Substitutions in a minibinder against a Coraliomargarita sinensis protein

The target is a soluble ligand binding domain-containing protein from Coraliomargarita sinensis, possibly just one domain of it.

Target sequence: MVTVLGHGVVEGKEGHYYFKTGYTLRQLLTDGTVELIKYPARVIRIQRESDKKKIISVDRKKLIEDPNIDGFTLKEGDIIYITEPFL

Starting binder sequence: HELDVTITRDKDGDLEFYAYVRKDRREYKLNPAYGEDGETVDFWPEDNPNKSLPATYDKKKDTFTFRYKDKNGNEVYIPVKPQ

Predicted complex (target, then binder):
């Protein structure tokens, strides 16, 4: 189970998402599971349960468009922040 | 430029990031989140984690290049070196 939060997610669609082992962030963003606003932030922030002090950045555009980039395998307890552009 | 970024070092050598936004007439302290690719960085104002200011770090040049869209929809790139 992962948690998806932030104002880059359509209202009412933030929350907990269940997945099978091996599921990736690329799949989560492209298979219709999570609904995003029209212009979400380009970069997604991820906090892992194993190292809560570290926040990982993933470039959403590169993740979706470049098949040579690792799809970012999700782990139990991941918190995924999808936000809005600052400017 | 709408955005003016300053990067300084604290006493321990750790980088601190500040953004002045002209339309707001205020400075924001930015928190970084680094990507595993060694290049991608996301910044967020410490008082508003629901905002995102993307940048690219070039290790060879020791330069952060911040990116935003201006009011006309054009991409603006702001290269900044730590002081």
């Amino acid at each position: 189970m992962v948690t998806v939060l932030g104002h880059g997610v359509v209202e009412g669609k933030e929350g907990h998402y269940y997945f099978k082992t091996g599921y990736t962030l690329r799949q989560l963003l492209t298979d219709g599971t999570v609904e995003l606003i029209k212009y979400p932030a380009r970069v997604i922030r991820i906090q892992r349960e194993s190292d809560k002090k570290k926040i990982i950045s993933v470039d959403r555009k590169k993740l979706i468009e470049d098949p040579n980039i690792d799809g970012f395998t999700l782990k139990e307890g991941d918190i995924i922040y999808i936000t809005e552009p600052f400017l | 430029h709408e955005l003016d970024v300053t990067i300084t070092r604290d006493k321990d050598g750790d980088l601190e990031f500040y953004a002045y936004v002209r339309k707001d007439r205020r400075e924001y302290k930015l928190n970084p989140a680094y990507g595993e690719d060694g290049e991608t960085v996301d910044f967020w104002p410490e008082d508003n984690p629901n905002k995102s200011l993307p940048a690219t770090y070039d290790k060879k040049k020791d330069t952060f290049t911040f990116r935003y869209k201006d009011k006309n929809g054009n991409e603006v790139y702001i290269p900044v070196k730590p002081q």

All structures and binding effects described here come from computation, not from measurement.

Is the binder substitution Y68I predicted to make binding tighter, looser or no different? Looser, compared with the starting design. Y68, on the binder's sixth strand, rests against L87, the target's last residue, and isoleucine still reaches that leucine. Since the contact survives, the cost may lie in shape: a short, branched side chain offers less surface than a flat aromatic ring.

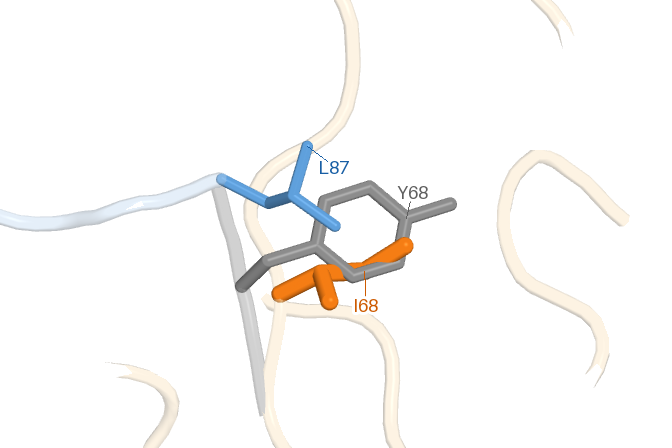
Y68I beside target L87, with the old side chain in gray, the new one in orange and the target in blue. These views use one predicted model apiece and draw its polar contacts as dashes; only those that persist from model to model count as bonds in the text.

Does the K51N variant enhance predicted binding? No, it reduces it. Binder K51, on the fifth strand, lies against target F86 and hydrogen-bonds through its backbone to target R45. With asparagine, the complex has no reliable modelled arrangement. Lysine's long hydrocarbon stem can cover an aromatic ring, but with no trustworthy structure to inspect, the loss cannot be pinned on that contact.

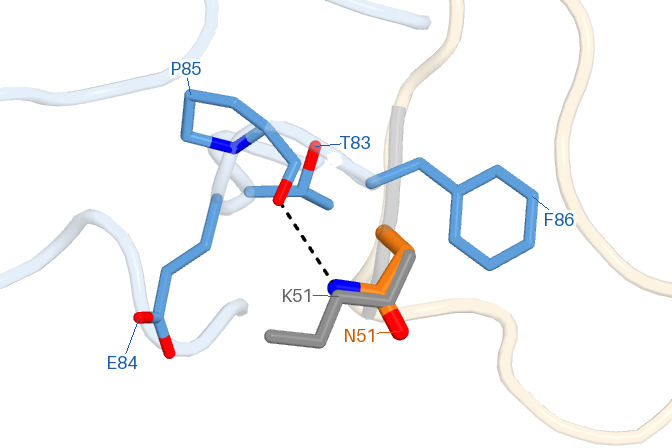
K51N with target T83, E84, P85 and F86.

In what direction, if any, would K51Q move predicted binding? Downward. Glutamine is longer than asparagine, yet the binder again cannot be placed with confidence, so it is unclear what becomes of the contacts with target R45 and F86. Extra length does not rescue an amide here.

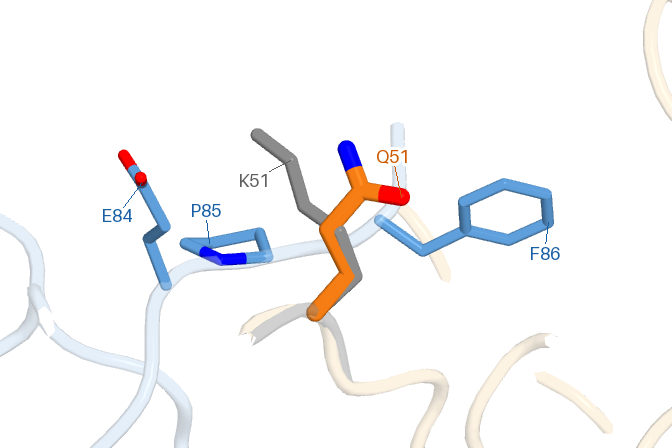
K51Q with target E84, P85 and F86.

Is W44E expected to improve binding? No, it makes it much worse. W44, on the binder's fourth strand, lies against target R45 and I55, and the glutamate variant has no dependable bound structure. An acid near an arginine might look attractive, but tryptophan's broad ring can cover both the arginine and the greasy isoleucine. Glutamate probably cannot replace that surface.

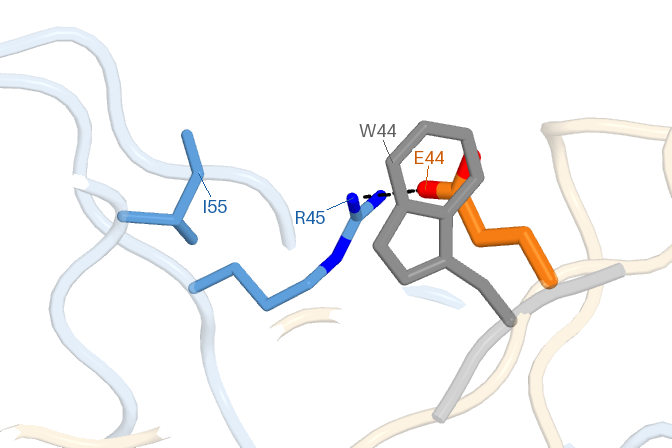
W44E with target R45 and I55.

Does P32V weaken or strengthen modelled binding? It strengthens it, and this variant becomes the current lead. Neither proline nor valine at this position on the binder's third strand keeps a steady contact with the target. The changes occur elsewhere: binder T40 now meets target S57 and binder R67 meets target R42, while binder A33 loses touch with target R45. Valine suits a strand better than proline does, so it may help indirectly by settling the stretch in which binder A33 and Y34 bond to target S57.

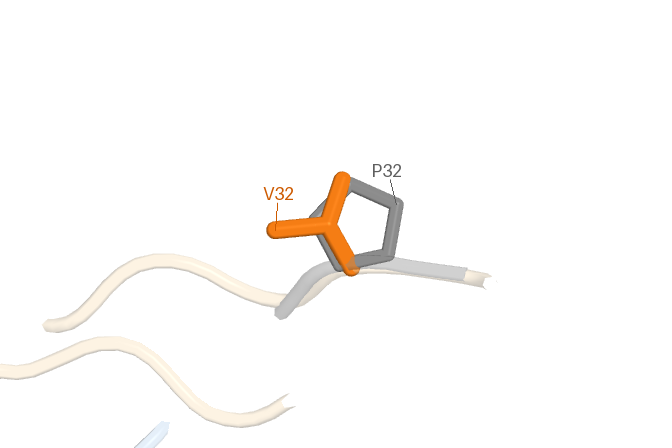
P32V, with no target residue near enough to be drawn.

What is the predicted verdict on D37H: tighter, looser or the same? Looser than the current lead. D37, in a binder loop, only grazes K62 on a target helix. Histidine makes no lasting contact, and binder T40 comes away from target S57. Even a glancing acid may be useful near a lysine, because opposite charges attract without close packing.

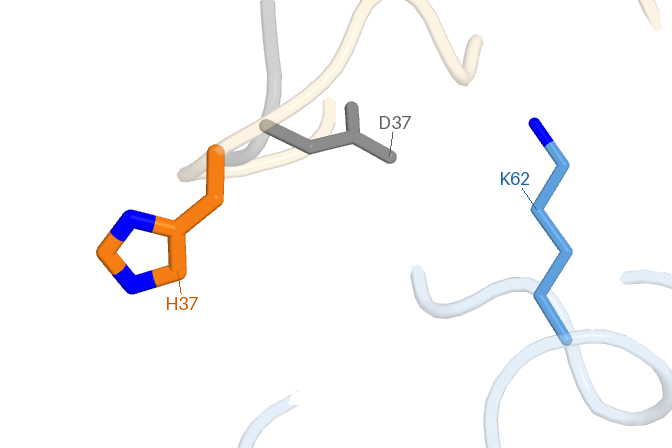
D37H with target K62.

Does G35N enhance binding in the model? No, it reduces it sharply. Binder G35 lies in the loop just after the third strand and brushes target S57. Asparagine presses against S57 and hydrogen-bonds to its backbone, and binder E36 gains a salt bridge to target K54. However, the backbone hydrogen bond between binder Y34 and target S57 disappears, along with E36's packing on target I56 and the salt bridge from binder E39 to target K62. The added side chain seems to displace the loop, so its new contacts cost more than they bring.

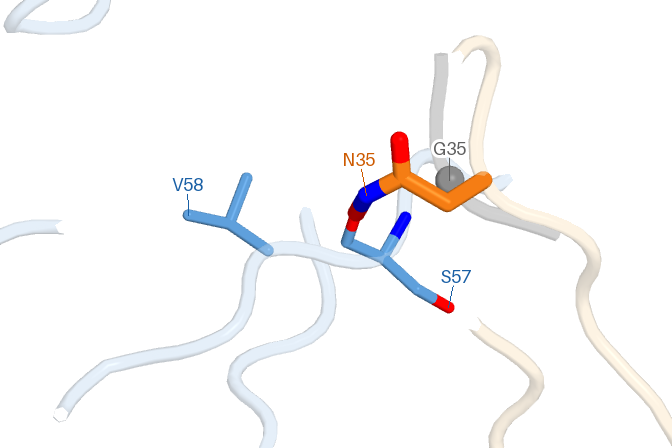
G35N with target S57 and V58.

Which way, if at all, would K51D shift predicted binding? It stays about where it is, and the current lead keeps K51. Aspartate preserves both the backbone hydrogen bond to target R45 and the packing on target F86, while binder D42 gains a backbone hydrogen bond to target S57. Neither positive charge nor a long side chain therefore appears essential. The contacts do not explain why aspartate is tolerated when the amides were not, and those were tried before P32V was in place.

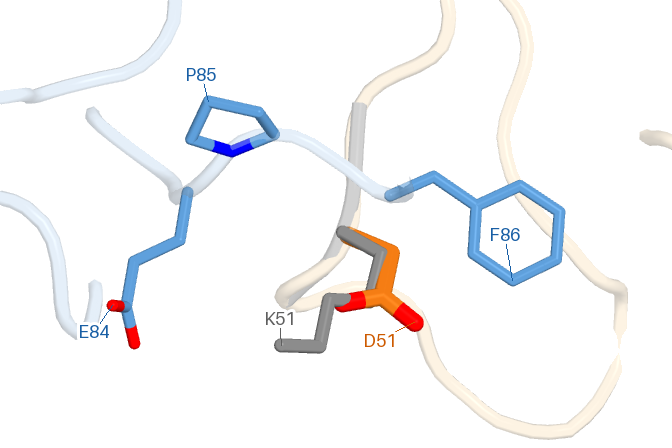
K51D with target E84, P85 and F86.

Does S52Q improve predicted binding? No, it makes it far worse. S52, on the binder's fifth strand, forms backbone-to-backbone hydrogen bonds with target E84 and F86. With glutamine, no convincing complex emerges. Glutamine has the same backbone groups, so the likely trouble is bulk: such bonds bring the chains close together, and serine may fit where a longer side chain cannot.

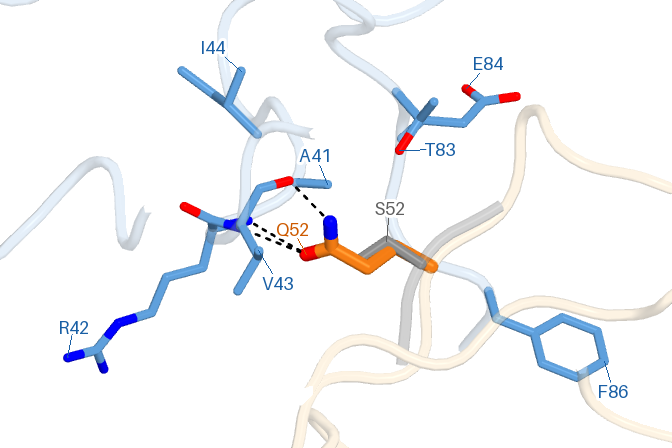
S52Q with target A41, R42, V43, I44, T83, E84 and F86.

Is L3Y expected to weaken or strengthen binding? It weakens it. L3, on the binder's first strand, sits against target L87, and tyrosine does too, so the contacts alone give no explanation. One leucine nestles readily against another, and a larger, stiffer ring with a polar tip may fit this spot less well.

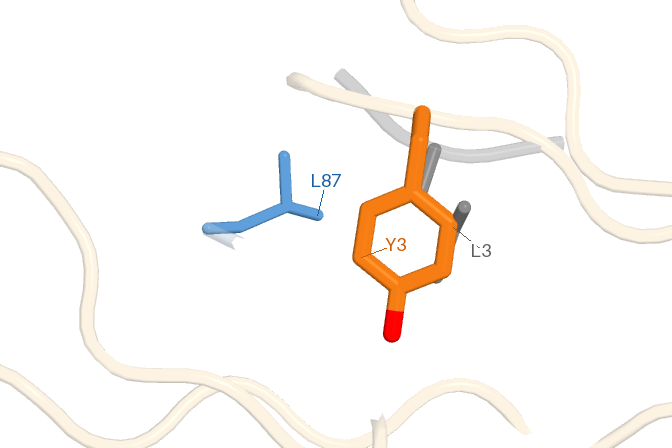
L3Y with target L87.

Would R67Y leave modelled binding tighter, looser or unchanged? Tighter, and it joins P32V in the current lead. Binder R67, on the sixth strand, lies against target R42, which puts positive charges close together. Tyrosine is uncharged and makes no steady target contact. The gain plausibly comes from relieving repulsion, showing that a contact can be worth giving up.

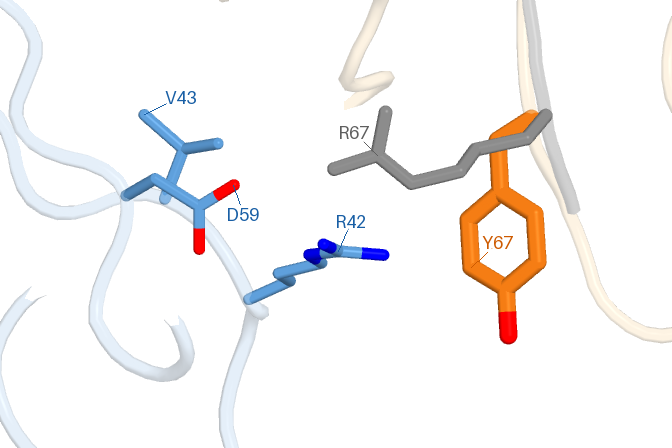
R67Y with target R42, V43 and D59.

Is the F43R variant predicted to enhance binding? No, it greatly reduces it. Binder F43, on the fourth strand, has only marginal contact with target R45, yet with arginine the binder's placement becomes uncertain. F43 lies between binder D42 and W44, which both engage R45, and strand side chains usually alternate faces. It may therefore support the binder's own fold, a role that a charged residue would fill poorly. Extra positive charge near R45 could also contribute.

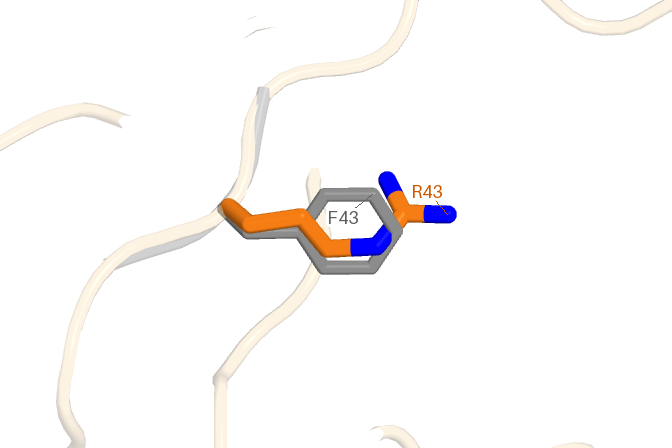
F43R, with no target residue close enough to appear.

In what direction, if any, would G35A take computed binding? Steeply downward. Alanine rests on target S57, which glycine only skims, but the backbone bond from binder Y34 to S57 is lost, just as with asparagine. Binder E36 also leaves target I56, and binder T40 leaves target V43. Since even a methyl group does this, the position seems to need glycine, either for its small size or for the backbone angles it allows.

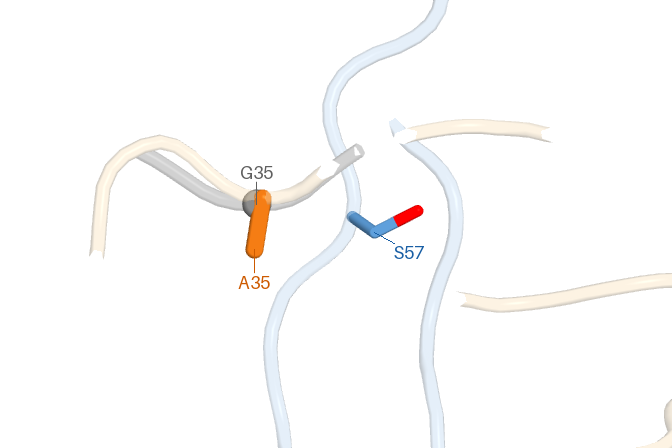
G35A with target S57.

Does P49D improve binding in the prediction? Yes, and the current lead now carries it along with P32V and R67Y. Position 49 lies in the binder loop before the fifth strand, and proline and aspartate both hydrogen-bond through the backbone to target R45. The unchanged contact does not account for the gain. A negative charge near the arginine may help, as may a less constrained loop, but no new salt bridge appears at this position.

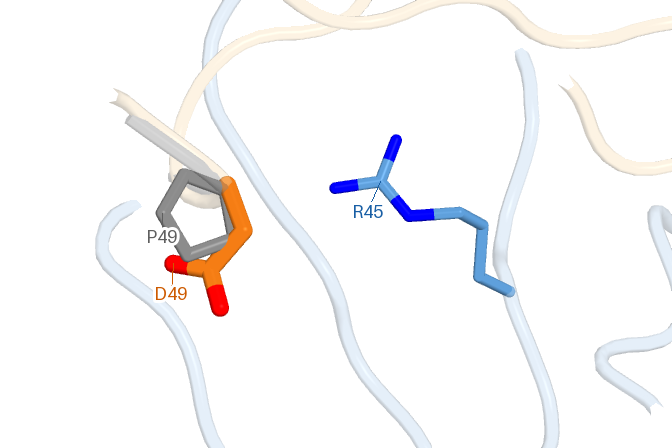
P49D with target R45.

Does D37W weaken or strengthen predicted binding? It weakens it. In the current lead, binder D37 now forms a salt bridge with target K62. Tryptophan gives that up and lies against target D70 and F72, while binder T40 loses its hold on target S57 and D59. The new packing apparently does not repay those losses. Both histidine and tryptophan remove the charge and disturb T40, which suggests that this loop is better served by a small acid than by a ring.

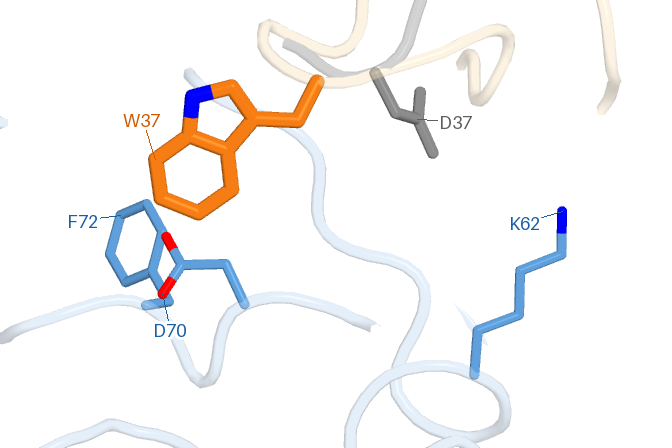
D37W with target K62, D70 and F72.

What is the computed verdict on E36N: tighter, looser or the same? About the same, so the current lead keeps E36. This binder loop glutamate packs against target I56, whereas asparagine only lightly touches target K54, I56, S57 and F72. Neither the charge nor the firmer packing seems to matter much here, in contrast to the sensitive glycine next door.

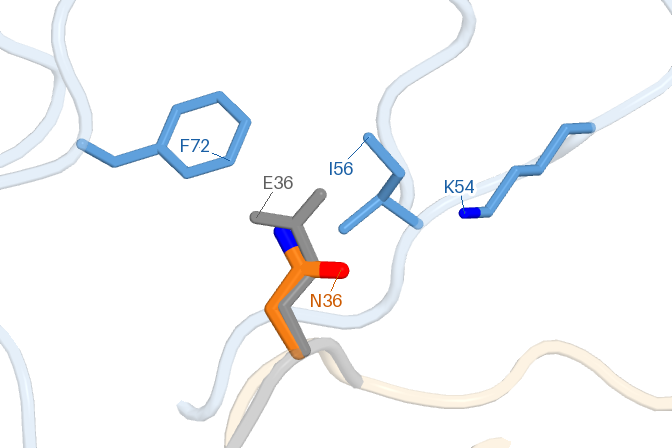
E36N with target K54, I56 and F72.

Which design comes out best overall? It is P32V/P49D/R67Y, which is predicted to bind far better than the starting design and has a confidently modelled interface.

Final binder sequence: HELDVTITRDKDGDLEFYAYVRKDRREYKLNVAYGEDGETVDFWPEDNDNKSLPATYDKKKDTFTFYYKDKNGNEVYIPVKPQ

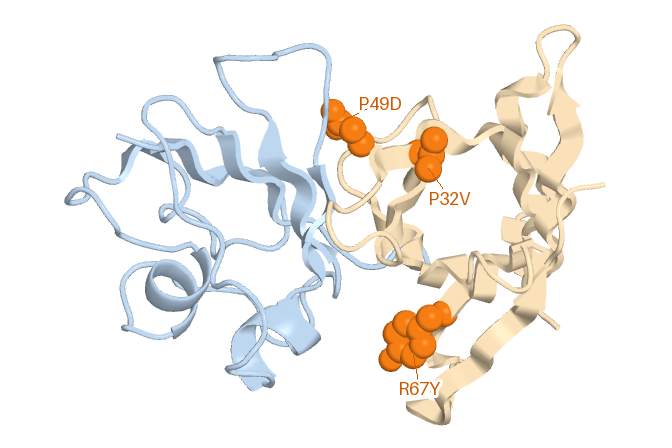
The whole final complex, with the target in pale blue, the binder in pale orange and the substituted side chains at 32, 49 and 67 as orange spheres.

What does this target want from a binder? The predictions favor close backbone pairing at two sites: binder Y34 with target S57, and binder N50 and S52 with target E84 and F86. Keeping those sites intact appears to call for glycine at binder position 35 and a small residue such as serine at 52. Strand-friendly valine is preferred to proline at 32.

Around this pairing, the models favor nonpolar cover. Binder W44 supplies a broad ring for target R45 and I55, with F43 best retained beside it. Binder V21, Y28, P45, K51 and L53 surround target F86, though of these only K51 was varied, tolerating aspartate and faring worse with amides. Against target L87, leucine is preferred to tyrosine at binder position 3, and tyrosine to isoleucine at 68.

The target's positive charges are predicted to suit acidic or neutral neighbors: binder D42 and D49 near target R45, binder D37 and E39 at target K62, and uncharged Y67 in place of an arginine beside target R42. The predictions argue against crowding the backbone pairing, putting charges in place of the aromatics at binder positions 43 and 44, and accepting new contacts at the expense of those that already hold the binder in place.